# A nanobody against a DUF2218 domain-containing protein from Roseateles

The nanobody studied here covers a helical face of a DUF2218 domain-containing protein from Roseateles, together with an adjoining loop. This surface mixes hydrophobic side chains with charged ones, and the loop offers exposed backbone for hydrogen bonding.

Target sequence: MFTAQSHISTERADAFLFKLCKHFGRKVPVQFDASQGEVQFDAGLCRMQSQDGRLLFTCSATDRDSALMLTRIIDGHMAMLMKQPDLSLDWQWGSTDSPAAAGAFVPR

Starting nanobody sequence: QVQLVESGGGLVQAGGSLRLSCAASGFTSSVVNVAWYRQAPGKEREWVAAIFVFFGSIKYADSVKGRFTISRDNAKNTVYLQMNSLKPEDTAVYYCYVRSLRSYWGQGTQVTVSA

Predicted structure:
């Protein structure tokens, strides 16, 4: 299981959670409320949490490229919402799930 | 290995049209989004149009809505930007962008719109 986490600090954390969950829910299963969301992509799972002016993301999948692709999907949609065309969030991988420990890709 | 090559730029009079193409090669992973960006002299690079492939969503910058159309031909691995009703303020270098497992940029094509 490969797991990546990131966050973004914004006063619009609750609004972004809602927009992302509504958007993804048009195509894939999503459950969410005012402060939490869970998106079931074919490639894996993304969870979101808004708290204290932060929007937190956790992406997980059974293989590395799937987990990395989930982070790229989140990056692309946050780039759209933030109007920052090259935005990529800073993703932290689990220490036992690290691509570097597996001799593979490390996103930086 | 992965290459993005833009073409179709040039000099055109205001009110005219151009069609930009971005030929993509060497991709082995799914594409998340494709976009056109532009950079005018002395300004920061700005987003013009994008396709978010997962959902088929298309977005435009307010300054080009109704005049520009982004499209994609998967069989040719090519992204297009149809630019109509061109204005002098559209003068810029236009860049193709692709987000996959990595982010890729083309080298740019110049568009110059004369009054």

Residues are numbered sequentially along each chain, without an antibody numbering scheme. All structures and effects described here are computed, with each design judged at its modelled interface, and none is measured. Each variant is built on the running best and compared with it, beginning with the starting design. Every swap is in the binder.

## CDR2, CDR1 and the flank of CDR3

The first variant combines Lys59→Glu in CDR2 with Ser100→Phe and Arg102→Met in CDR3, and is predicted to diminish binding sharply. Lys59 rests on the target's Met80, whereas Glu59 only grazes the target's Lys19 and Lys83. Phe100 lacks the backbone hydrogen bond that Ser100 makes to the target's Arg72, and Met102 has no stable contact. The binder shifts, taking its Val32 off the target's Arg72 and Ile73. No single swap can be blamed.

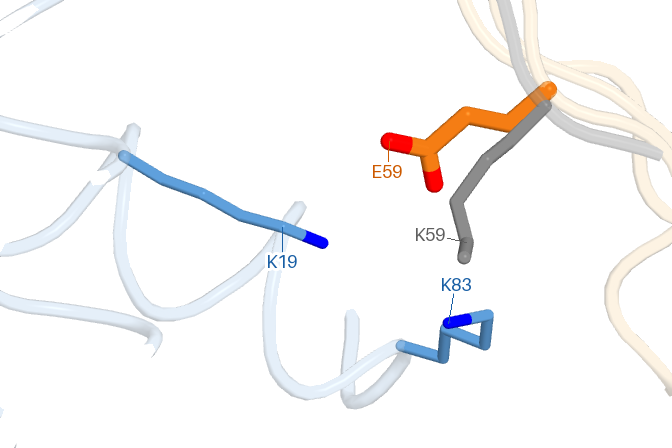
Lys59→Glu near the target's Lys19 and Lys83, with the old binder laid onto the new pose, the old side chain in gray, the new one in orange and target residues in blue. Here and below, any dashes link polar atoms that lie close in one sampled model; only those that persist from model to model count as bonds in the text.

Phe55→Gly, in CDR2, is also predicted to diminish binding greatly. The phenylalanine lies against the target's His23, Phe24, Lys27 and His77, and with glycine no reliable complex is modelled. Glycine both removes the whole side chain and loosens the backbone, and either effect could be responsible.

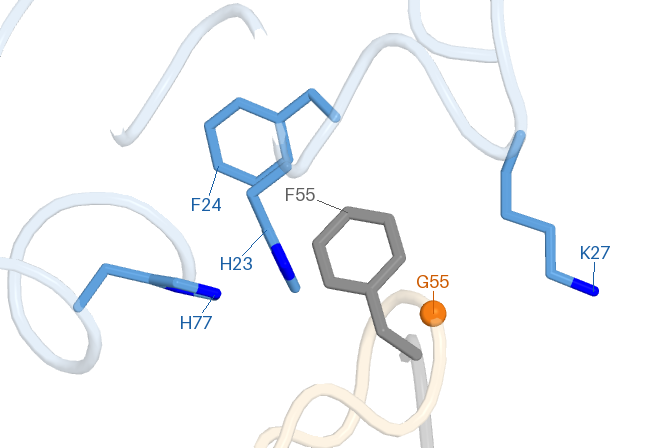
Phe55→Gly beside the target's His23, Phe24, Lys27 and His77.

With Ser30→Asp in CDR1, predicted binding falls steeply. The serine only brushes the target's Met69, yet the variant has no dependable pose. So slight a contact explains little, although a carboxylate may be poorly suited to this hydrophobic neighbour.

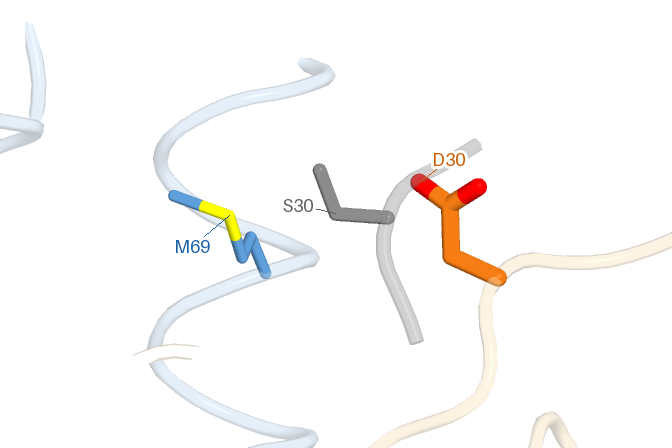
Ser30→Asp near the target's Met69.

Ser103→Thr, in CDR3, leaves predicted binding essentially unchanged. Ser103 forms a hydrogen bond to the target's Arg72, while Thr103 makes no lasting contact, and the binder's Ser100 loses its bond to that arginine too. The binder's Arg99 also stops crowding the like charge of Arg72, which may offset these losses. The swap is not kept.

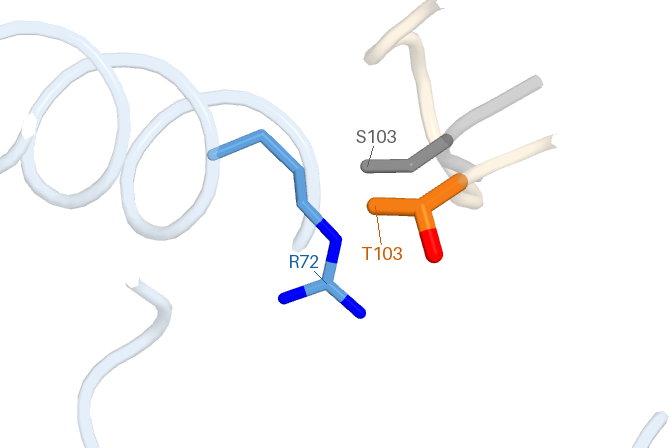
Ser103→Thr beside the target's Arg72.

Lys59→Phe is predicted to diminish binding. The ring keeps the lysine's contact with the target's Met80 and adds His23, but the binder moves. Its Tyr97 gains a hold on the target's Pro85, while its Val32 leaves the target's Ile73 and its Phe55 leaves the target's His77. The added local packing apparently does not pay for the rearrangement.

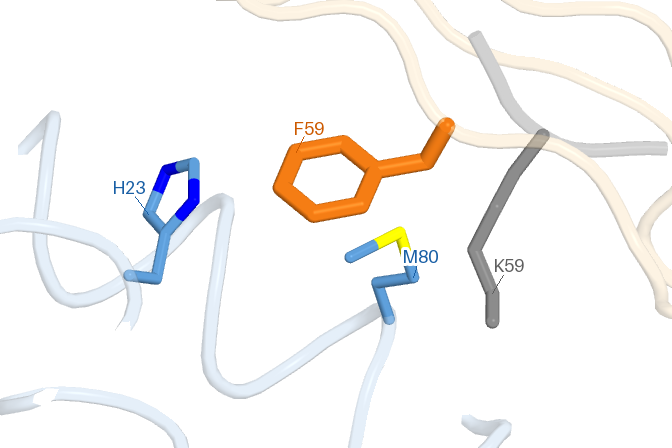
Lys59→Phe with the target's His23 and Met80.

## CDR3 and CDR1 along the Arg72 helix

A large drop in binding is predicted for Arg99→Phe. This CDR3 arginine lies along the target's Arg72, Asp75 and Gly76, and hydrogen bonds to the Leu87 backbone and Ser88 in the target's loop. A phenyl ring cannot donate such bonds, which plausibly explains why no convincing pose emerges.

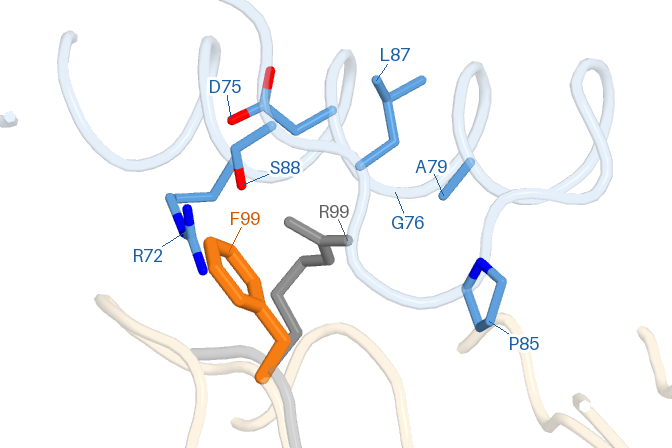
Arg99→Phe, laid onto the earlier design's pose, near the target's Arg72, Asp75, Leu87 and Ser88.

Arg99→Lys preserves the charge and is nevertheless predicted to diminish binding markedly. Lysine still bonds to the target's Leu87 and Ser88, but loses the packing along Arg72, Asp75 and Gly76. The binder's Val32, Phe52 and Phe55 also give up contacts. This suggests that arginine's reach and flat guanidinium group matter beyond its charge.

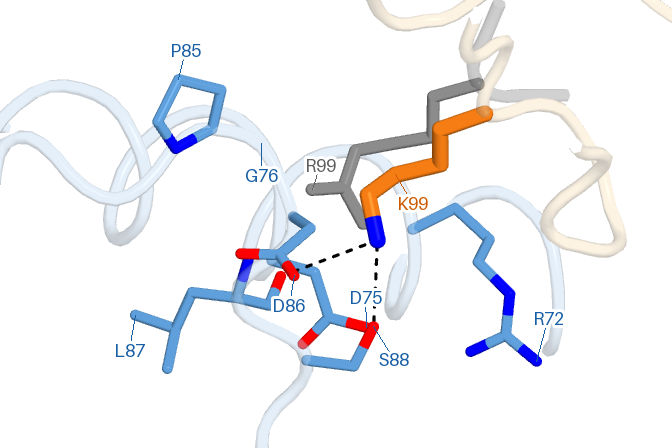
Arg99→Lys among the target's Arg72, Asp75, Gly76, Leu87 and Ser88.

The Ser100→Asp variant is expected to bind far more weakly. Aspartate might seem a natural partner for the target's Arg72, but the serine engages that residue through its backbone, and the variant yields no trustworthy pose. The contacts do not explain the loss, though a change in the shape of CDR3 is possible.

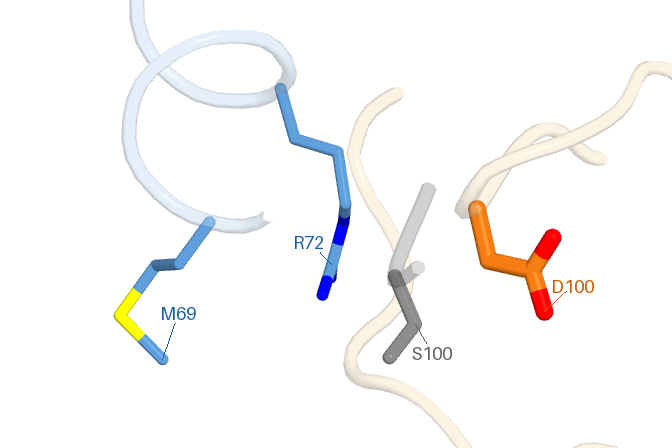
Ser100→Asp near the target's Met69 and Arg72.

Lengthening a CDR1 side chain with Asn33→Gln is predicted to diminish binding severely. Asn33 makes only glancing contact with the target's Gly76, and with glutamine the complex cannot be placed reliably. There may be no room for an extra methylene so close to the helix.

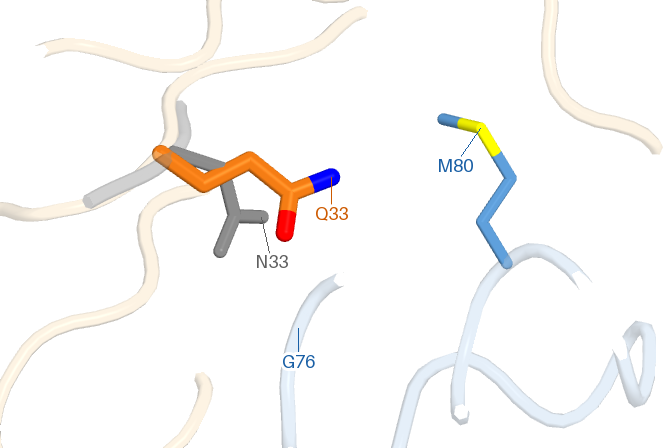
Asn33→Gln near the target's Gly76 and Met80.

Tyr97→Val, at the base of CDR3, brings another heavy loss in predicted binding. The tyrosine merely skims the target's Arg72 and Pro85, yet no firm pose is found with valine. The ring may support the binder's own loop, a role that target contacts would not reveal.

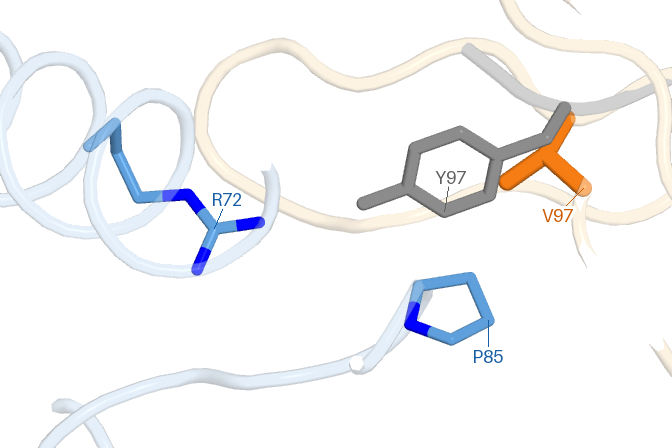
Tyr97→Val, laid onto the earlier design's pose, with the target's Arg72 and Pro85.

For Val32→Trp in CDR1, computed binding is greatly diminished. Valine nestles against the target's Met69, Arg72 and Ile73, whereas the tryptophan variant has no credible pose. The indole is probably too bulky for this spot on the helix.

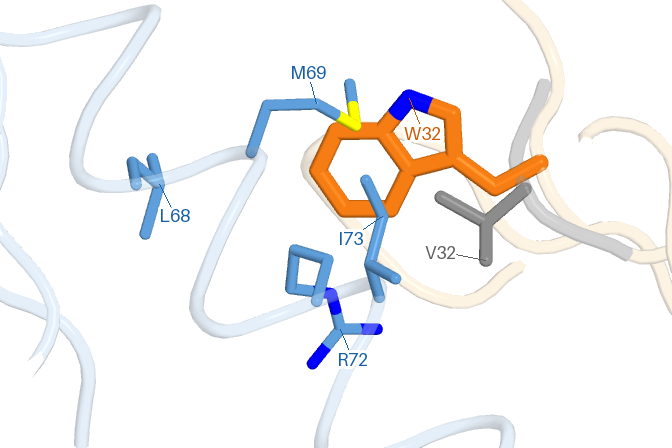
Val32→Trp, laid onto the earlier design's pose, near the target's Leu68, Met69, Arg72 and Ile73.

Ser30→Arg is predicted to boost binding, and this variant becomes the running best. Where serine hardly reaches the target's Met69, arginine packs against it, presumably using its long aliphatic stem. Elsewhere, the binder's Ala35 meets the target's Pro85, its Trp47 bonds to the backbone of the target's Lys83, and its Phe55 reaches the target's Met80. The benefit may therefore come partly from better seating of the whole binder.

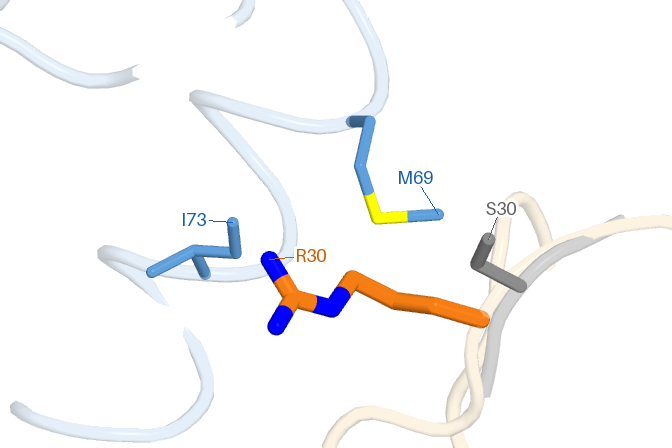
Ser30→Arg beside the target's Met69 and Ile73.

## CDR2 and its neighbours around Met80

On the Arg30 background, Phe52→Tyr in CDR2 is predicted to boost binding further and is carried forward. Both rings lie on the target's Ala79, Met80 and Pro85, where the helix gives way to the loop. The hydroxyl makes no identified hydrogen bond, so the contacts leave the gain unexplained.

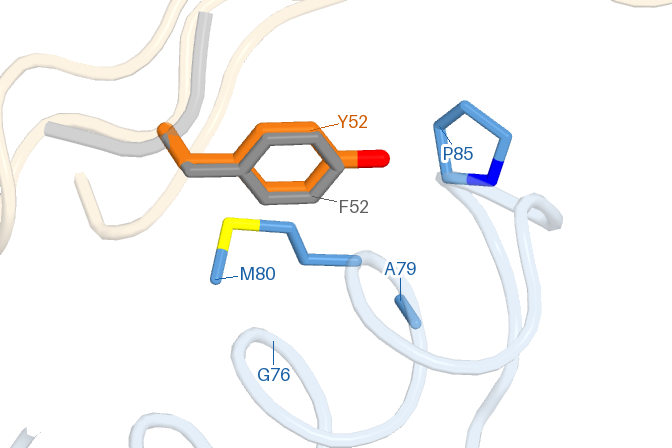
Phe52→Tyr with the target's Gly76, Ala79, Met80 and Pro85.

Together, Phe54→Tyr, Tyr97→Arg and Ser100→Tyr are predicted to diminish binding drastically. In the running best, Phe54 sits among the target's Phe24, Lys27 and Phe41, Tyr97 rests on the target's Asp86, and Ser100 lightly touches the target's Met69 and Arg72. The variant has no reliable pose. Losing the Tyr97 ring would echo the valine result, but the swaps cannot be separated.

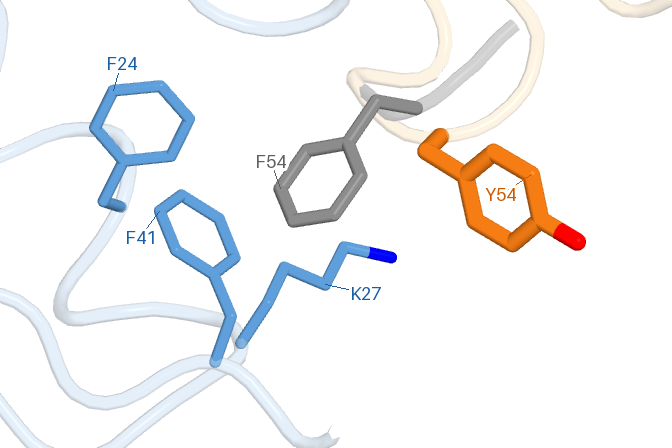
Phe54→Tyr, laid onto the earlier design's pose, near the target's Phe24, Lys27 and Phe41.

The combination of Asn33→Thr, Phe55→Ala and Ser57→Lys is predicted to boost binding, and all three swaps enter the running best. Thr33 gives up the asparagine's hydrogen bond to the backbone of the target's Pro85 and only grazes that residue and Gly76. Ala55 keeps the target's His77 and Met80 while releasing His23 and Phe24. Lys57 packs against Met80, which the serine scarcely touched.

The binder's Phe54 meanwhile leaves the target's Phe24 and gains Ile73, its Leu101 forms a backbone hydrogen bond to the target's Arg72, and its Arg30 comes off the target's Met69. No individual swap can take the credit. In this setting, however, position 55 needs no aromatic ring, so the earlier glycine result may reflect backbone flexibility or the different background.

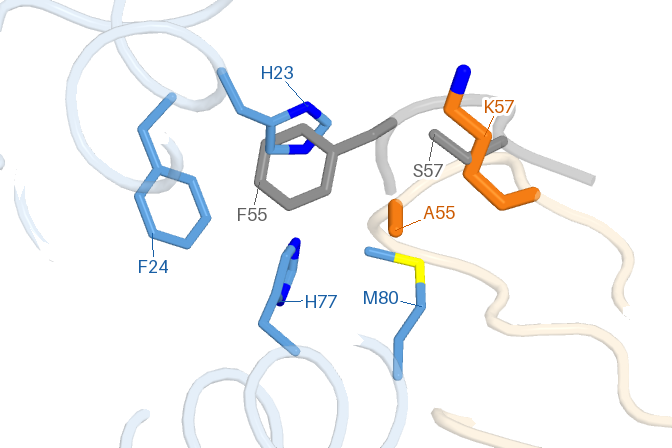
Phe55→Ala and Ser57→Lys near the target's His23, Phe24, His77 and Met80.

## Tyr52 and Arg99 beside the Pro85 loop

Tyr52→Leu is predicted to diminish binding substantially. Leucine keeps the target's Met80 and picks up His23, but abandons Ala79 and Pro85. The binder's Ala35 also leaves Pro85, and its framework Tyr37 loses both packing and a hydrogen bond with the target's Asp86. Regained contacts in CDR1 do not compensate, suggesting that the ring helps hold the binder against the loop.

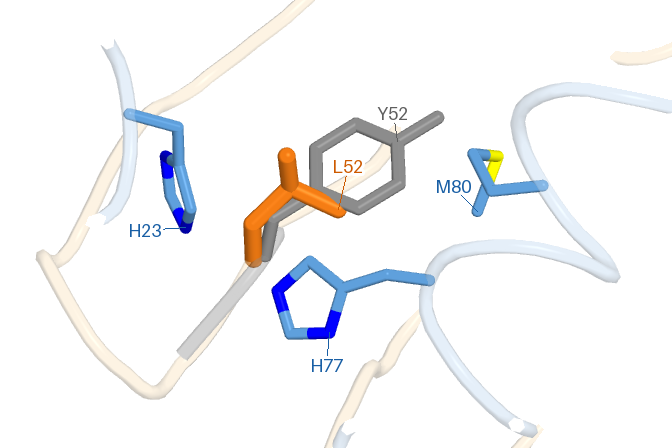
Tyr52→Leu, with the old binder laid onto the new pose, near the target's His23, His77 and Met80.

With Arg99→His, predicted binding is far weaker. In the running best, Arg99 packs against the target's Asp75 and bonds to Ser88 and the backbone of Pro85 and Leu87. Histidine, probably too short to span this distance, makes no persistent contact. The pose shifts, and the binder's Lys59 and Leu101 lose the target's Met80 and Met69, respectively.

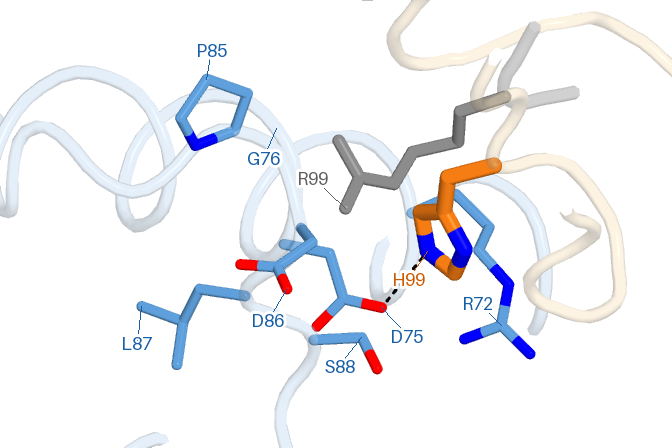
Arg99→His among the target's Asp75, Pro85, Leu87 and Ser88.

Arg99→Trp likewise is predicted to diminish binding strongly, and no well-supported pose remains. The indole has size and a hydrogen-bond donor, but its rigid shape seems unable to reproduce arginine's bonds to the target's loop.

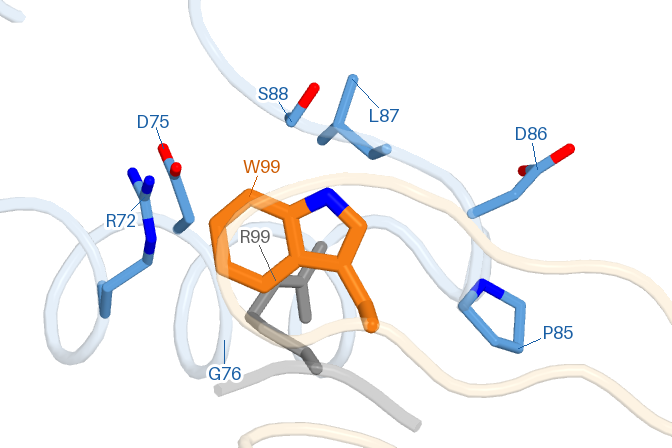
Arg99→Trp near the target's Asp75, Pro85, Leu87 and Ser88.

Trimming the CDR2 ring with Tyr52→Ala causes a large fall in predicted binding. Alanine touches the target's His77 and Met80 but not Ala79 or Pro85, and the binder's Ala35 again loses Pro85. As with leucine, CDR1 regains contacts while the grip on the loop loosens, supporting the inference that this position needs a broad ring.

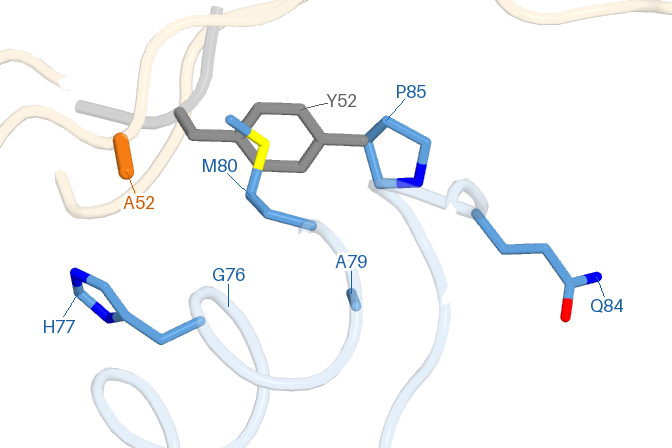
Tyr52→Ala near the target's His77, Ala79, Met80 and Pro85.

## What the target wants from a binder

The best design overall carries Ser30→Arg, Asn33→Thr, Phe52→Tyr, Phe55→Ala and Ser57→Lys. It is predicted to bind far better than the starting design, with a confidently modelled interface.

Final nanobody sequence: QVQLVESGGGLVQAGGSLRLSCAASGFTSRVVTVAWYRQAPGKEREWVAAIYVFAGKIKYADSVKGRFTISRDNAKNTVYLQMNSLKPEDTAVYYCYVRSLRSYWGQGTQVTVSA

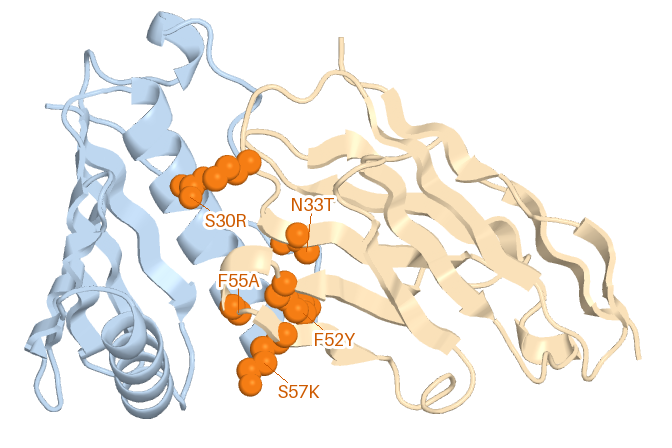
The whole final complex, with the target in pale blue, the binder in pale orange and side chains that differ from the start as orange spheres.

The predictions favor a binder that grips the target's Pro85 loop and the preceding helix together. Binder position 99 calls for arginine, which reaches past the target's Asp75 to bond with the loop. Position 52 calls for an aromatic ring, preferably tyrosine, over the target's Ala79, Met80 and Pro85. The binder's Ala35, Tyr37, Trp47 and Ala50 surround that proline, while its Tyr37, Tyr97 and Trp105 meet the target's Asp86.

Along the helix, the models favor modest hydrophobic side chains, with the binder's Val32 and Leu101 covering the target's Met69. The target's Met80 is flanked by the binder's Ala55, Lys57 and Lys59, although Ala55 and Lys57 are supported only as a set with Thr33. Arginine is preferred at binder position 30, even though its direct contact does not persist.

The predictions argue against replacing the binder's Arg99, even with lysine, and against removing the rings at positions 52 and 97. They also disfavor tryptophan at 32, glutamine at 33, glycine at 55, phenylalanine at 59 and aspartate at 30 or 100. Several of these positions hardly touch the target in the starting model, so a light contact is no assurance that a residue can be changed freely.